# Designing an antibody against a bacterial response regulator

The surface covered by this antibody Fv was mostly helical. It ran from a charged stretch with an adjoining tryptophan, across a short loop, to a helix bearing serine, threonine and histidine side chains. The target was a response regulator transcription factor from Pseudomonadota, possibly just one domain of it. All structures and binding outcomes described here came from computer prediction, and none was measured.

Target sequence: LLRPHAAAPRRVPAPSAPLLSERERDVLRWISLGASNKVVAQKLAISPSTVRTHVENAFRKLESSTRAAATLKATQLGLL

Starting design: VH: QVQLVQSGAELKKPGSSVKVSCKASGYTFTEYYMNWVKQAPGQGLEWIGRILPLDGSTHYNQDFKDKATLTVDKSTNTAYMELSSLRSEDTAVYYCARLTVEDGDDWGQGTLVTVSS VL: DIQMTQSPSTLSASVGDRVTITCKASENVLDDVSWYQQKPGKAPKLLIYGASSLQTGVPSRFSGSGSGTDFTLTISSLQPDDFATYYCGQLKDYPLTFGQGTKVEVK

This is the structural model for those sequences.
């Protein structure tokens, strides 16, 4: 679930840059719903190789080596 | 056969709002993002944002977050974009688009919104 | 935001010419560049996705190449149906962004 950018007040102090990009979050969201990289590519209108790169980047950022571990970690961090 | 059919042209005064519709058919509406794109006269393409009808989640281009509101009606397979506080620079053709690969993307025919004082 | 810069802005060509349009991204977009064709009064049409993959139904005279930041659309032998405006777009990160367009017109 993506929320509107509503906060009160918007920021101070601002947190550091988000761990995952918004595209990486979209990729993980679809993966958490059971989508293959090919299906994710279709949903996001990107190549399967780009999905793989997003997955690899997300896995590295989450310090995870499997889809199950990455999904669990992202859920624990509230990123999904 | 995928079709995206948009509502007709609008002539609006500054300060008013407009709601453009995009009725989808030929695919599972809830399972693909619906994107909205602005094209001002004689200009290029500018992405406004996207909505996933499955859960209503949105992501907006920062330039449009205080201008555009994206919604869907799953019962009618229709996506909507509302533009608020219209100004002359909002004059443009607005497209809805299902951006995908391999099967081809799908675009509505465009809706001209004209804002004149 | 990732800027996509196309060149040239306008290109005059004759039927049969080889046409090359370039697109430069302000940062690495991997191979996630699409090319679109747009004719006056019509919506854009996808030609190439993933930098080099030809969309089904698009003539084989269209091809795309590149990765990272530098991308090229090539029309090997321009046909009358190909006079149009072409856009590159990156779909790697939000906001999705497009080049400013290249108008291919009759010489």
């Amino acid at each position: 679930l993506l929320r509107p950018h509503a906060a009160a007040p918007r920021r101070v102090p601002a947190p550091s840059a988000p761990l995952l990009s918004e595209r990486e979050r979209d990729v993980l969201r679809w993966i958490s719903l059971g989508a293959s990289n090919k299906v994710v590519a279709q949903k996001l209108a990107i190549s399967p190789s780009t999905v793989r790169t997003h997955v690899e980047n997300a896995f590295r950022k989450l310090e995870s080596s499997t889809r199950a571990a990455a999904t669990l970690k992202a859920t624990q961090l509230g990123l999904l | 056969q995928v079709q995206l059919v948009q509502s007709g042209a609008e002539l609006k005064k500054p300060g008013s709002s407009v709601k453009v519709s995009c009725k989808a058919s030929g695919y599972t509406f809830t399972e693909y993002y619906m994107n909205w794109v602005k094209q001002a006269p004689g200009q290029g393409l500018e992405w406004i944002g996207r909505i996933l009808p499955l859960d209503g989640s949105t992501h907006y281009n920062q330039d449009f977050k205080d201008k555009a509101t994206l919604t869907v009606d799953k019962s009618t397979n229709t996506a909507y974009m509302e533009l608020s506080s219209l100004r002359s620079e909002d004059t443009a053709v607005y497209y809805c688009a299902r951006l995908t690969v391999e099967d081809g993307d799908d675009w509505g025919q465009g809706t001209l919104v004209t804002v004149s004082s | 935001d990732i800027q996509m810069t196309q060149s040239p802005s306008t290109l005059s060509a004759s039927v049969g010419d080889r046409v090359t349009i370039t697109c430069k991204a302000s940062e690495n977009v991997l191979d996630d560049v699409s090319w679109y064709q747009q004719k006056p009064g019509k919506a854009p049409k996808l030609l190439i996705y993933g930098a080099s993959s030809l969309q089904t139904g698009v003539p084989s005279r269209f091809s795309g190449s590149g990765s990272g930041t530098d991308f090229t659309l090539t029309i090997s032998s321009l046909q009358p149906d190909d006079f149009a405006t072409y856009y590159c777009g990156q779909l790697k990160d939000y906001p999705l962004t497009f080049g400013q367009g290249t108008k291919v017109e009759v010489k």

Residues are numbered sequentially along each chain, not by an antibody numbering scheme. Antibody residues are labelled heavy or light, and residues without a chain label belong to the target.

In the starting model, the heavy chain covered W30 and the segment from Q42 to A45. The light chain reached from the A45–S47 loop to T50, T53 and H54, and both chains met the charged patch of E22, R23 and D26. Each design was built on and compared with the best one so far, called the reference, which was initially the starting design.

1. Light D32L was computed to be strongly unfavorable. The aspartate, in CDR-L1, had rested against I46 and T50, but with leucine the complex could not be modelled with confidence. A hydrophobic residue might seem a natural partner for I46, yet this site also offers hydroxyl and backbone groups, which a branched, nonpolar side chain may have suited poorly.

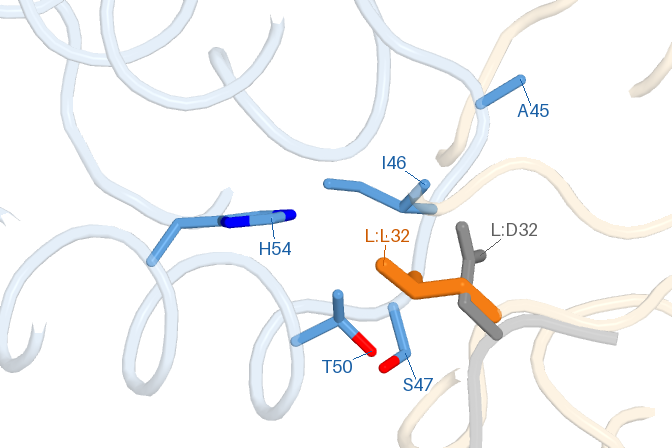
Light D32L overlaid on the reference pose near target I46, S47 and T50, with the old side chain in gray, the new one in orange and target residues in blue. Throughout, dashed lines are the polar contacts of just the one model drawn; a bond that most other predictions lack is treated as absent in the text.

2. Light L30I increased predicted affinity. Leucine at this CDR-L1 position had touched T53, whereas isoleucine lay against both T50 and T53. Isoleucine branches closer to the backbone, which probably fitted the neighboring threonines better. Although light L91 lost its packing against A45, this design became the reference.

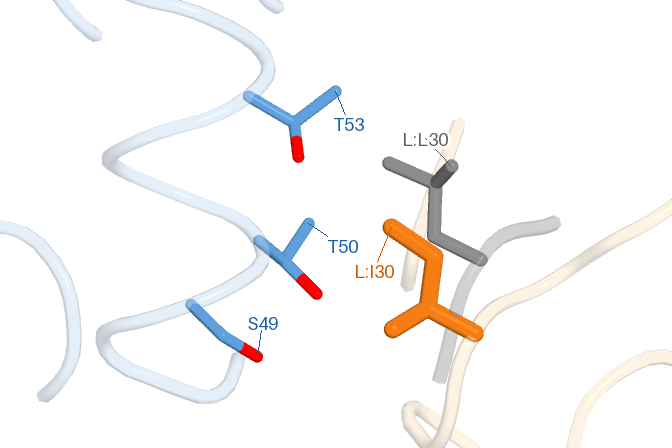
Light L30I beside target S49, T50 and T53.

3. Heavy L54W/light L91Y brought a large predicted loss. Heavy L54, in CDR-H2, had only grazed the target's L33, while light L91, in CDR-L3, had made a backbone hydrogen bond to R23. The double mutant had no reliable binding pose. Both replacements were bulky aromatics, so crowding was a plausible cause, but neither could be blamed individually.

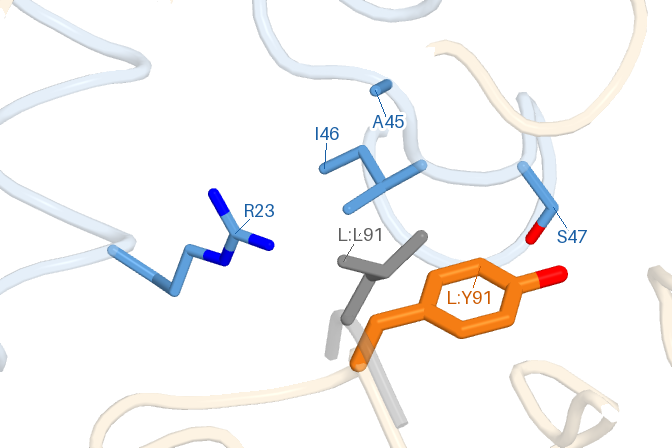
Light L91Y with target R23, A45, I46 and S47.

4. With light Y94D, predicted binding was sharply reduced. The CDR-L3 tyrosine had packed against E22 and R23 and hydrogen-bonded to R23 and D26. Aspartate retained only the packing with E22 and put a negative charge close to both E22 and D26, where it was probably repelled. The heavy chain's contacts shifted too: heavy Y33 exchanged its hydrogen bond to W30 for one to D26, heavy H59 bonded to E22, and heavy R50 came near the similarly charged R23.

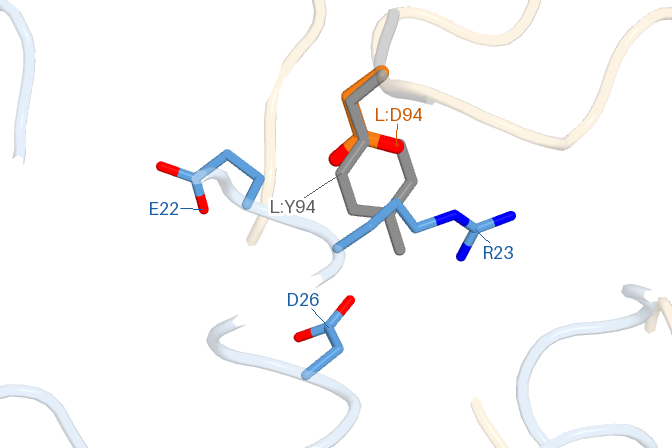
Light Y94D among target E22, R23 and D26.

5. Light K92D ranked far worse than the reference. This CDR-L3 lysine had formed backbone hydrogen bonds to R23 and H54, and the aspartate design gave no dependable pose. Backbone bonds do not directly require a particular side chain, so they left the loss unexplained. The shorter, oppositely charged residue may have altered how the loop sat.

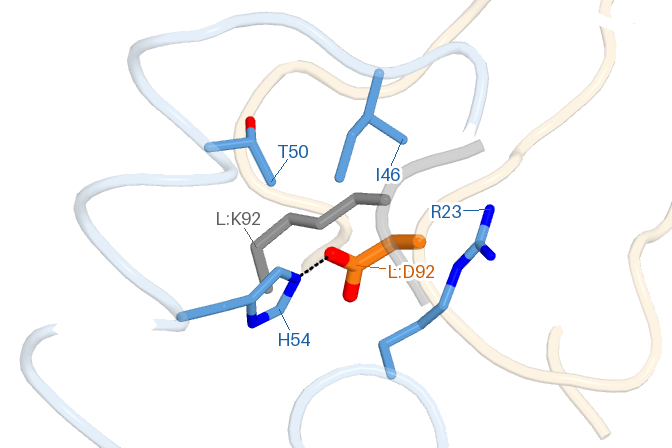
Light K92D near target R23, I46, T50 and H54.

6. Heavy Y33R caused a steep decrease in predicted affinity. In CDR-H1, the tyrosine had hydrogen-bonded to W30 and nestled against W30 and L44. With arginine, the antibody could not be placed confidently. A flexible, charged side chain was probably a poor substitute for a flat ring on this hydrophobic patch, especially with R29 and K43 nearby.

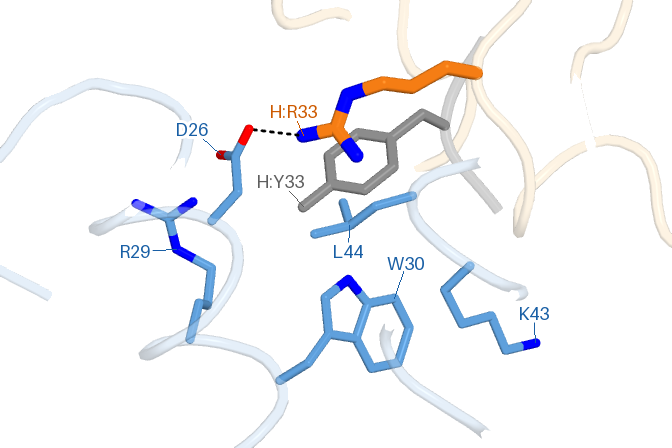
Heavy Y33R with target D26, R29, W30, K43 and L44.

7. For light K92I, the predicted loss was large. Isoleucine kept the backbone hydrogen bond to H54 and packed against T50, but the backbone bond to R23 disappeared. Since an acidic and a hydrophobic replacement had both fared badly, lysine's length, flexibility or charge may have helped position the loop between R23 and H54.

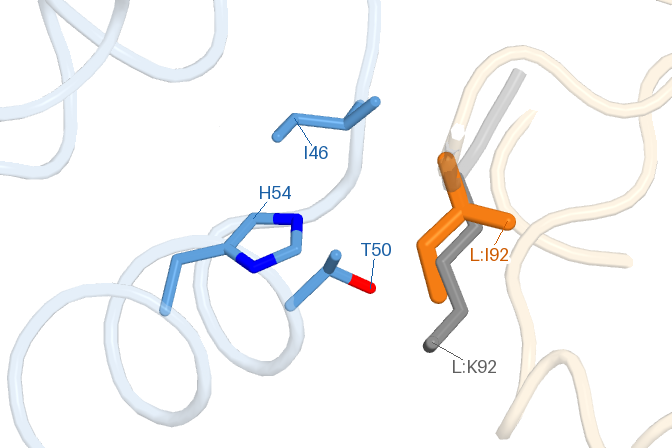
Light K92I next to target I46, T50 and H54.

8. Heavy S57E/D103F ranked worse. Heavy S57, in CDR-H2, had only brushed R29. Glutamate formed a salt bridge with that arginine but also approached the negative D26. In CDR-H3, heavy D103 had made marginal contact with Q42, and phenylalanine found no lasting partner, although heavy V101 gained packing against I46. Repulsion from D26 may have offset the salt bridge, but the effects of the two mutations could not be separated.

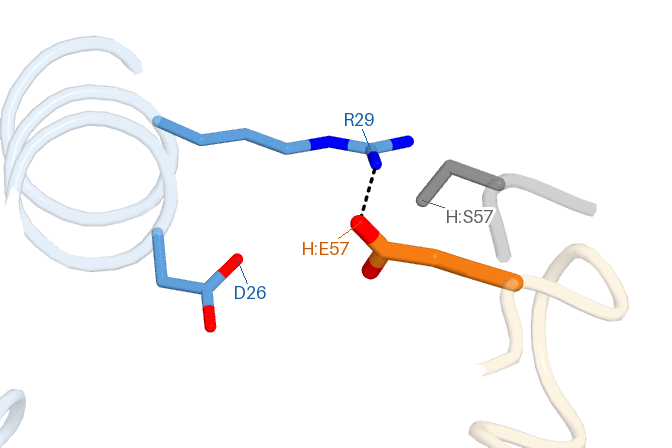
Heavy S57E beside target D26 and R29.

9. Light D32N greatly reduced predicted binding. In the reference, the aspartate packed against I46 and T50 and hydrogen-bonded to T50 and the backbone of S47. Asparagine is almost the same size, yet it yielded no trustworthy pose. Together with the leucine result, this suggested that the site needed the carboxylate itself, which is charged and accepts hydrogen bonds through both oxygens.

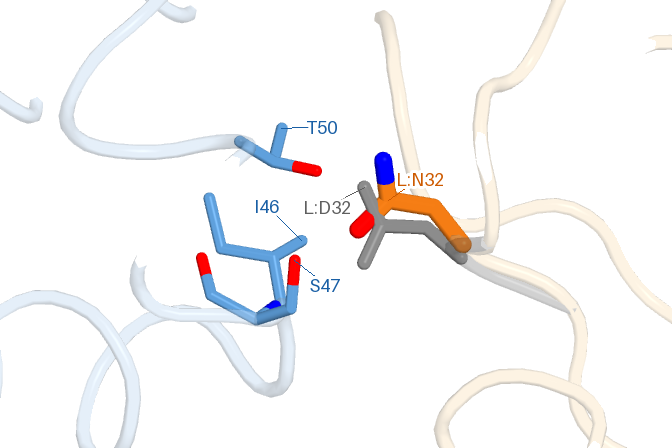
Light D32N overlaid on the reference pose, with target I46, S47 and T50.

10. Light D93Y/Y94R was computed to be highly unfavorable. Light D93 had sat at the fringe of R23 and H54, while its CDR-L3 neighbor, light Y94, had packed and hydrogen-bonded within the E22, R23 and D26 patch. No convincing complex emerged for the pair. Losing that tyrosine was a likely cause, though this design alone could not establish it.

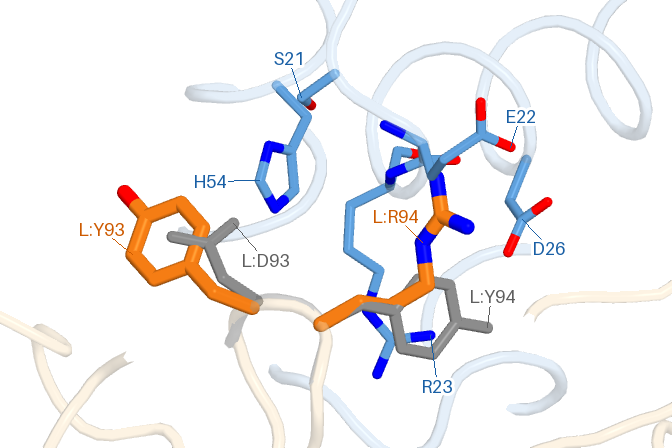
Light D93Y/Y94R overlaid on the reference pose near target E22, R23, D26 and H54.

11. Predicted affinity decreased with light Y94F. Phenylalanine packed against E22, R23 and D26, but without a hydroxyl it lost the hydrogen bonds to R23 and D26. Elsewhere, light I30 and light D32 gained packing with S49 and S47 respectively, heavy Y32 and heavy V101 lost theirs with K43 and Q42, and heavy R50 moved near the positive R23. The loss was smaller than with aspartate, suggesting that both the ring and its hydroxyl contributed.

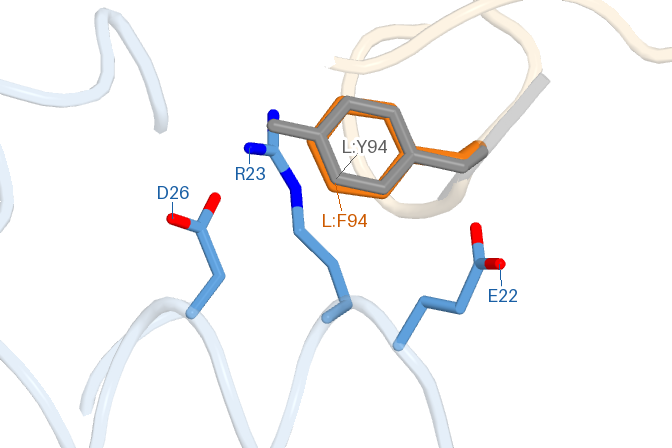
Light Y94F with target E22, R23 and D26.

12. Heavy S57N gave a predicted gain. Serine had been in faint contact with R29, and asparagine reached both D26 and R29, still only lightly. Meanwhile, heavy E31 lost its salt bridge to K43. A neutral amide might suit a position between opposite charges, but the contacts offered no clear explanation for the gain. This design became the reference, carrying light L30I with it.

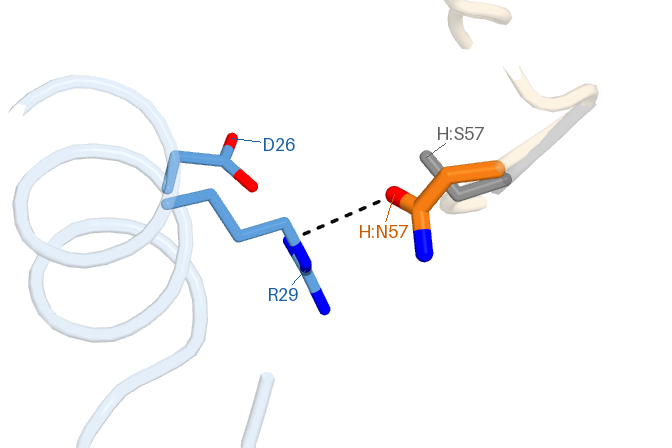
Heavy S57N near target D26 and R29.

13. Light Y94R, this time alone, ranked far worse. The tyrosine's packing and hydrogen bonds at E22, R23 and D26 gave way to a complex too uncertain to interpret. Arginine could in principle pair with the acidic residues, but it would also lie beside R23. Both charges had now fared badly here, consistent with a preference for a neutral aromatic side chain.

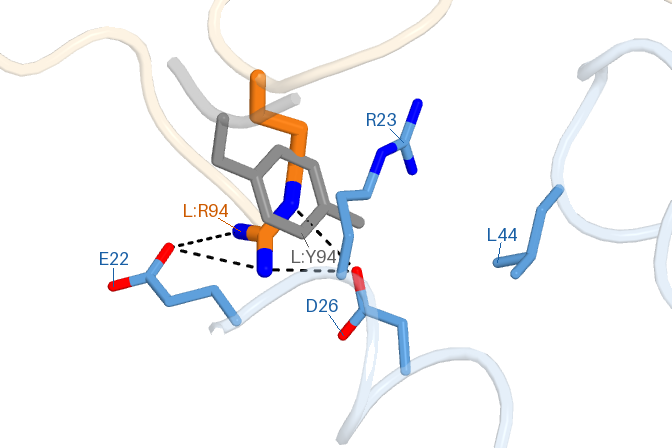
Light Y94R among target E22, R23, D26 and L44.

14. Heavy D103E/light L91N improved predicted binding. Light N91 preserved the backbone hydrogen bond to R23 and added a bond to the backbone of A45, which leucine's side chain could not make. Heavy R50 also gained a salt bridge to E22, and light D32 gained packing against S47. Neither aspartate nor glutamate at heavy 103 contacted the target consistently. The asparagine was therefore the more obvious explanation, though it was not tested alone. Both mutations entered the reference.

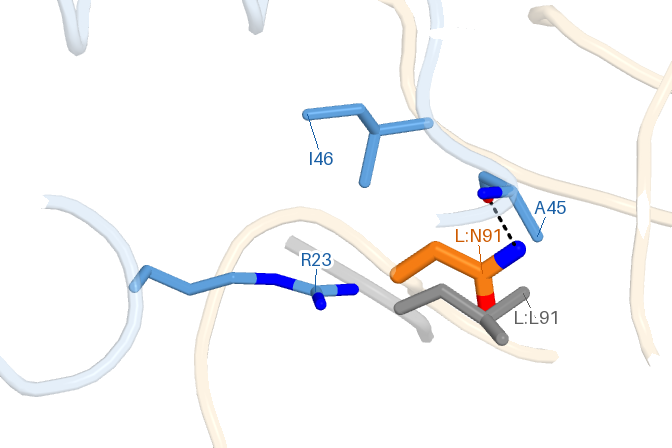
Light L91N with target R23, A45 and I46.

15. Heavy E102D/light Y94W was computed to be unfavorable. At heavy 102, in CDR-H3, both acids merely skimmed K38 and Q42. Tryptophan at light 94 packed against E22, R23 and D26 but lacked tyrosine's hydrogen bonds. New bonds linked light D31 to S49, and light N91 to R23 and the L44 backbone. However, heavy R50 lost its salt bridge to E22, and light K92 lost its backbone bond to R23 and its packing against T50. The result resembled that for phenylalanine, although the heavy-chain mutation may have contributed.

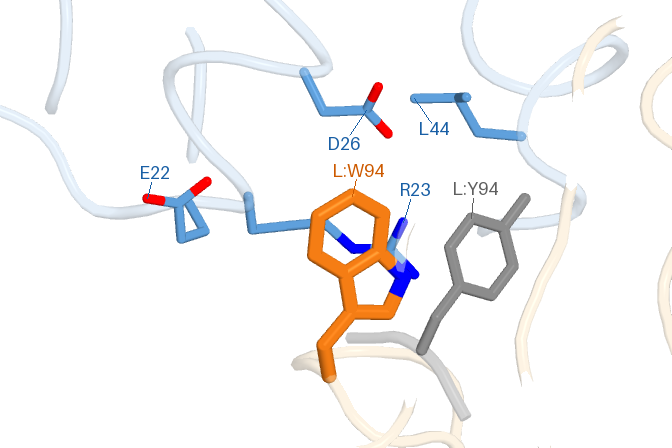
Light Y94W beside target E22, R23, D26 and L44.

Design 14 was the best overall, combining heavy S57N/D103E with light L30I/L91N. It ranked far better than the starting design in predicted binding, and its interface was modelled with confidence.

Final design: VH: QVQLVQSGAELKKPGSSVKVSCKASGYTFTEYYMNWVKQAPGQGLEWIGRILPLDGNTHYNQDFKDKATLTVDKSTNTAYMELSSLRSEDTAVYYCARLTVEEGDDWGQGTLVTVSS VL: DIQMTQSPSTLSASVGDRVTITCKASENVIDDVSWYQQKPGKAPKLLIYGASSLQTGVPSRFSGSGSGTDFTLTISSLQPDDFATYYCGQNKDYPLTFGQGTKVEVK

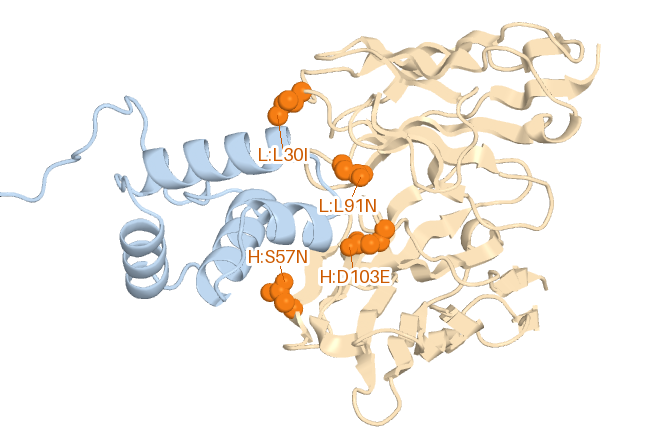
The final complex, with the target in pale blue, the antibody in pale orange and side chains that differ from the start as orange spheres.

Against this target, the predictions favored tyrosine at two sites: heavy 33, against W30, K43 and L44, and light 94, where the ring and hydroxyl engaged E22, R23 and D26. They also favored aspartate at light 32, bonding to S47 and T50, and lysine at light 92, with its backbone linking R23 and H54. Heavy R50 supplied salt bridges to E22 and D26, while heavy E31, Y32, T100 and V101 covered the Q42–A45 segment, though none of these five was varied.

Around that core, the predictions favored modest changes: a beta-branched isoleucine at light 30 against T50 and T53, and a neutral asparagine at heavy 57. Asparagine at light 91, reaching the A45 backbone, was favored in combination with heavy E103. They argued against a charge at light 94 or the loss of its hydroxyl, arginine at heavy 33, aspartate or isoleucine at light 92, and even a close neutral substitute for light D32.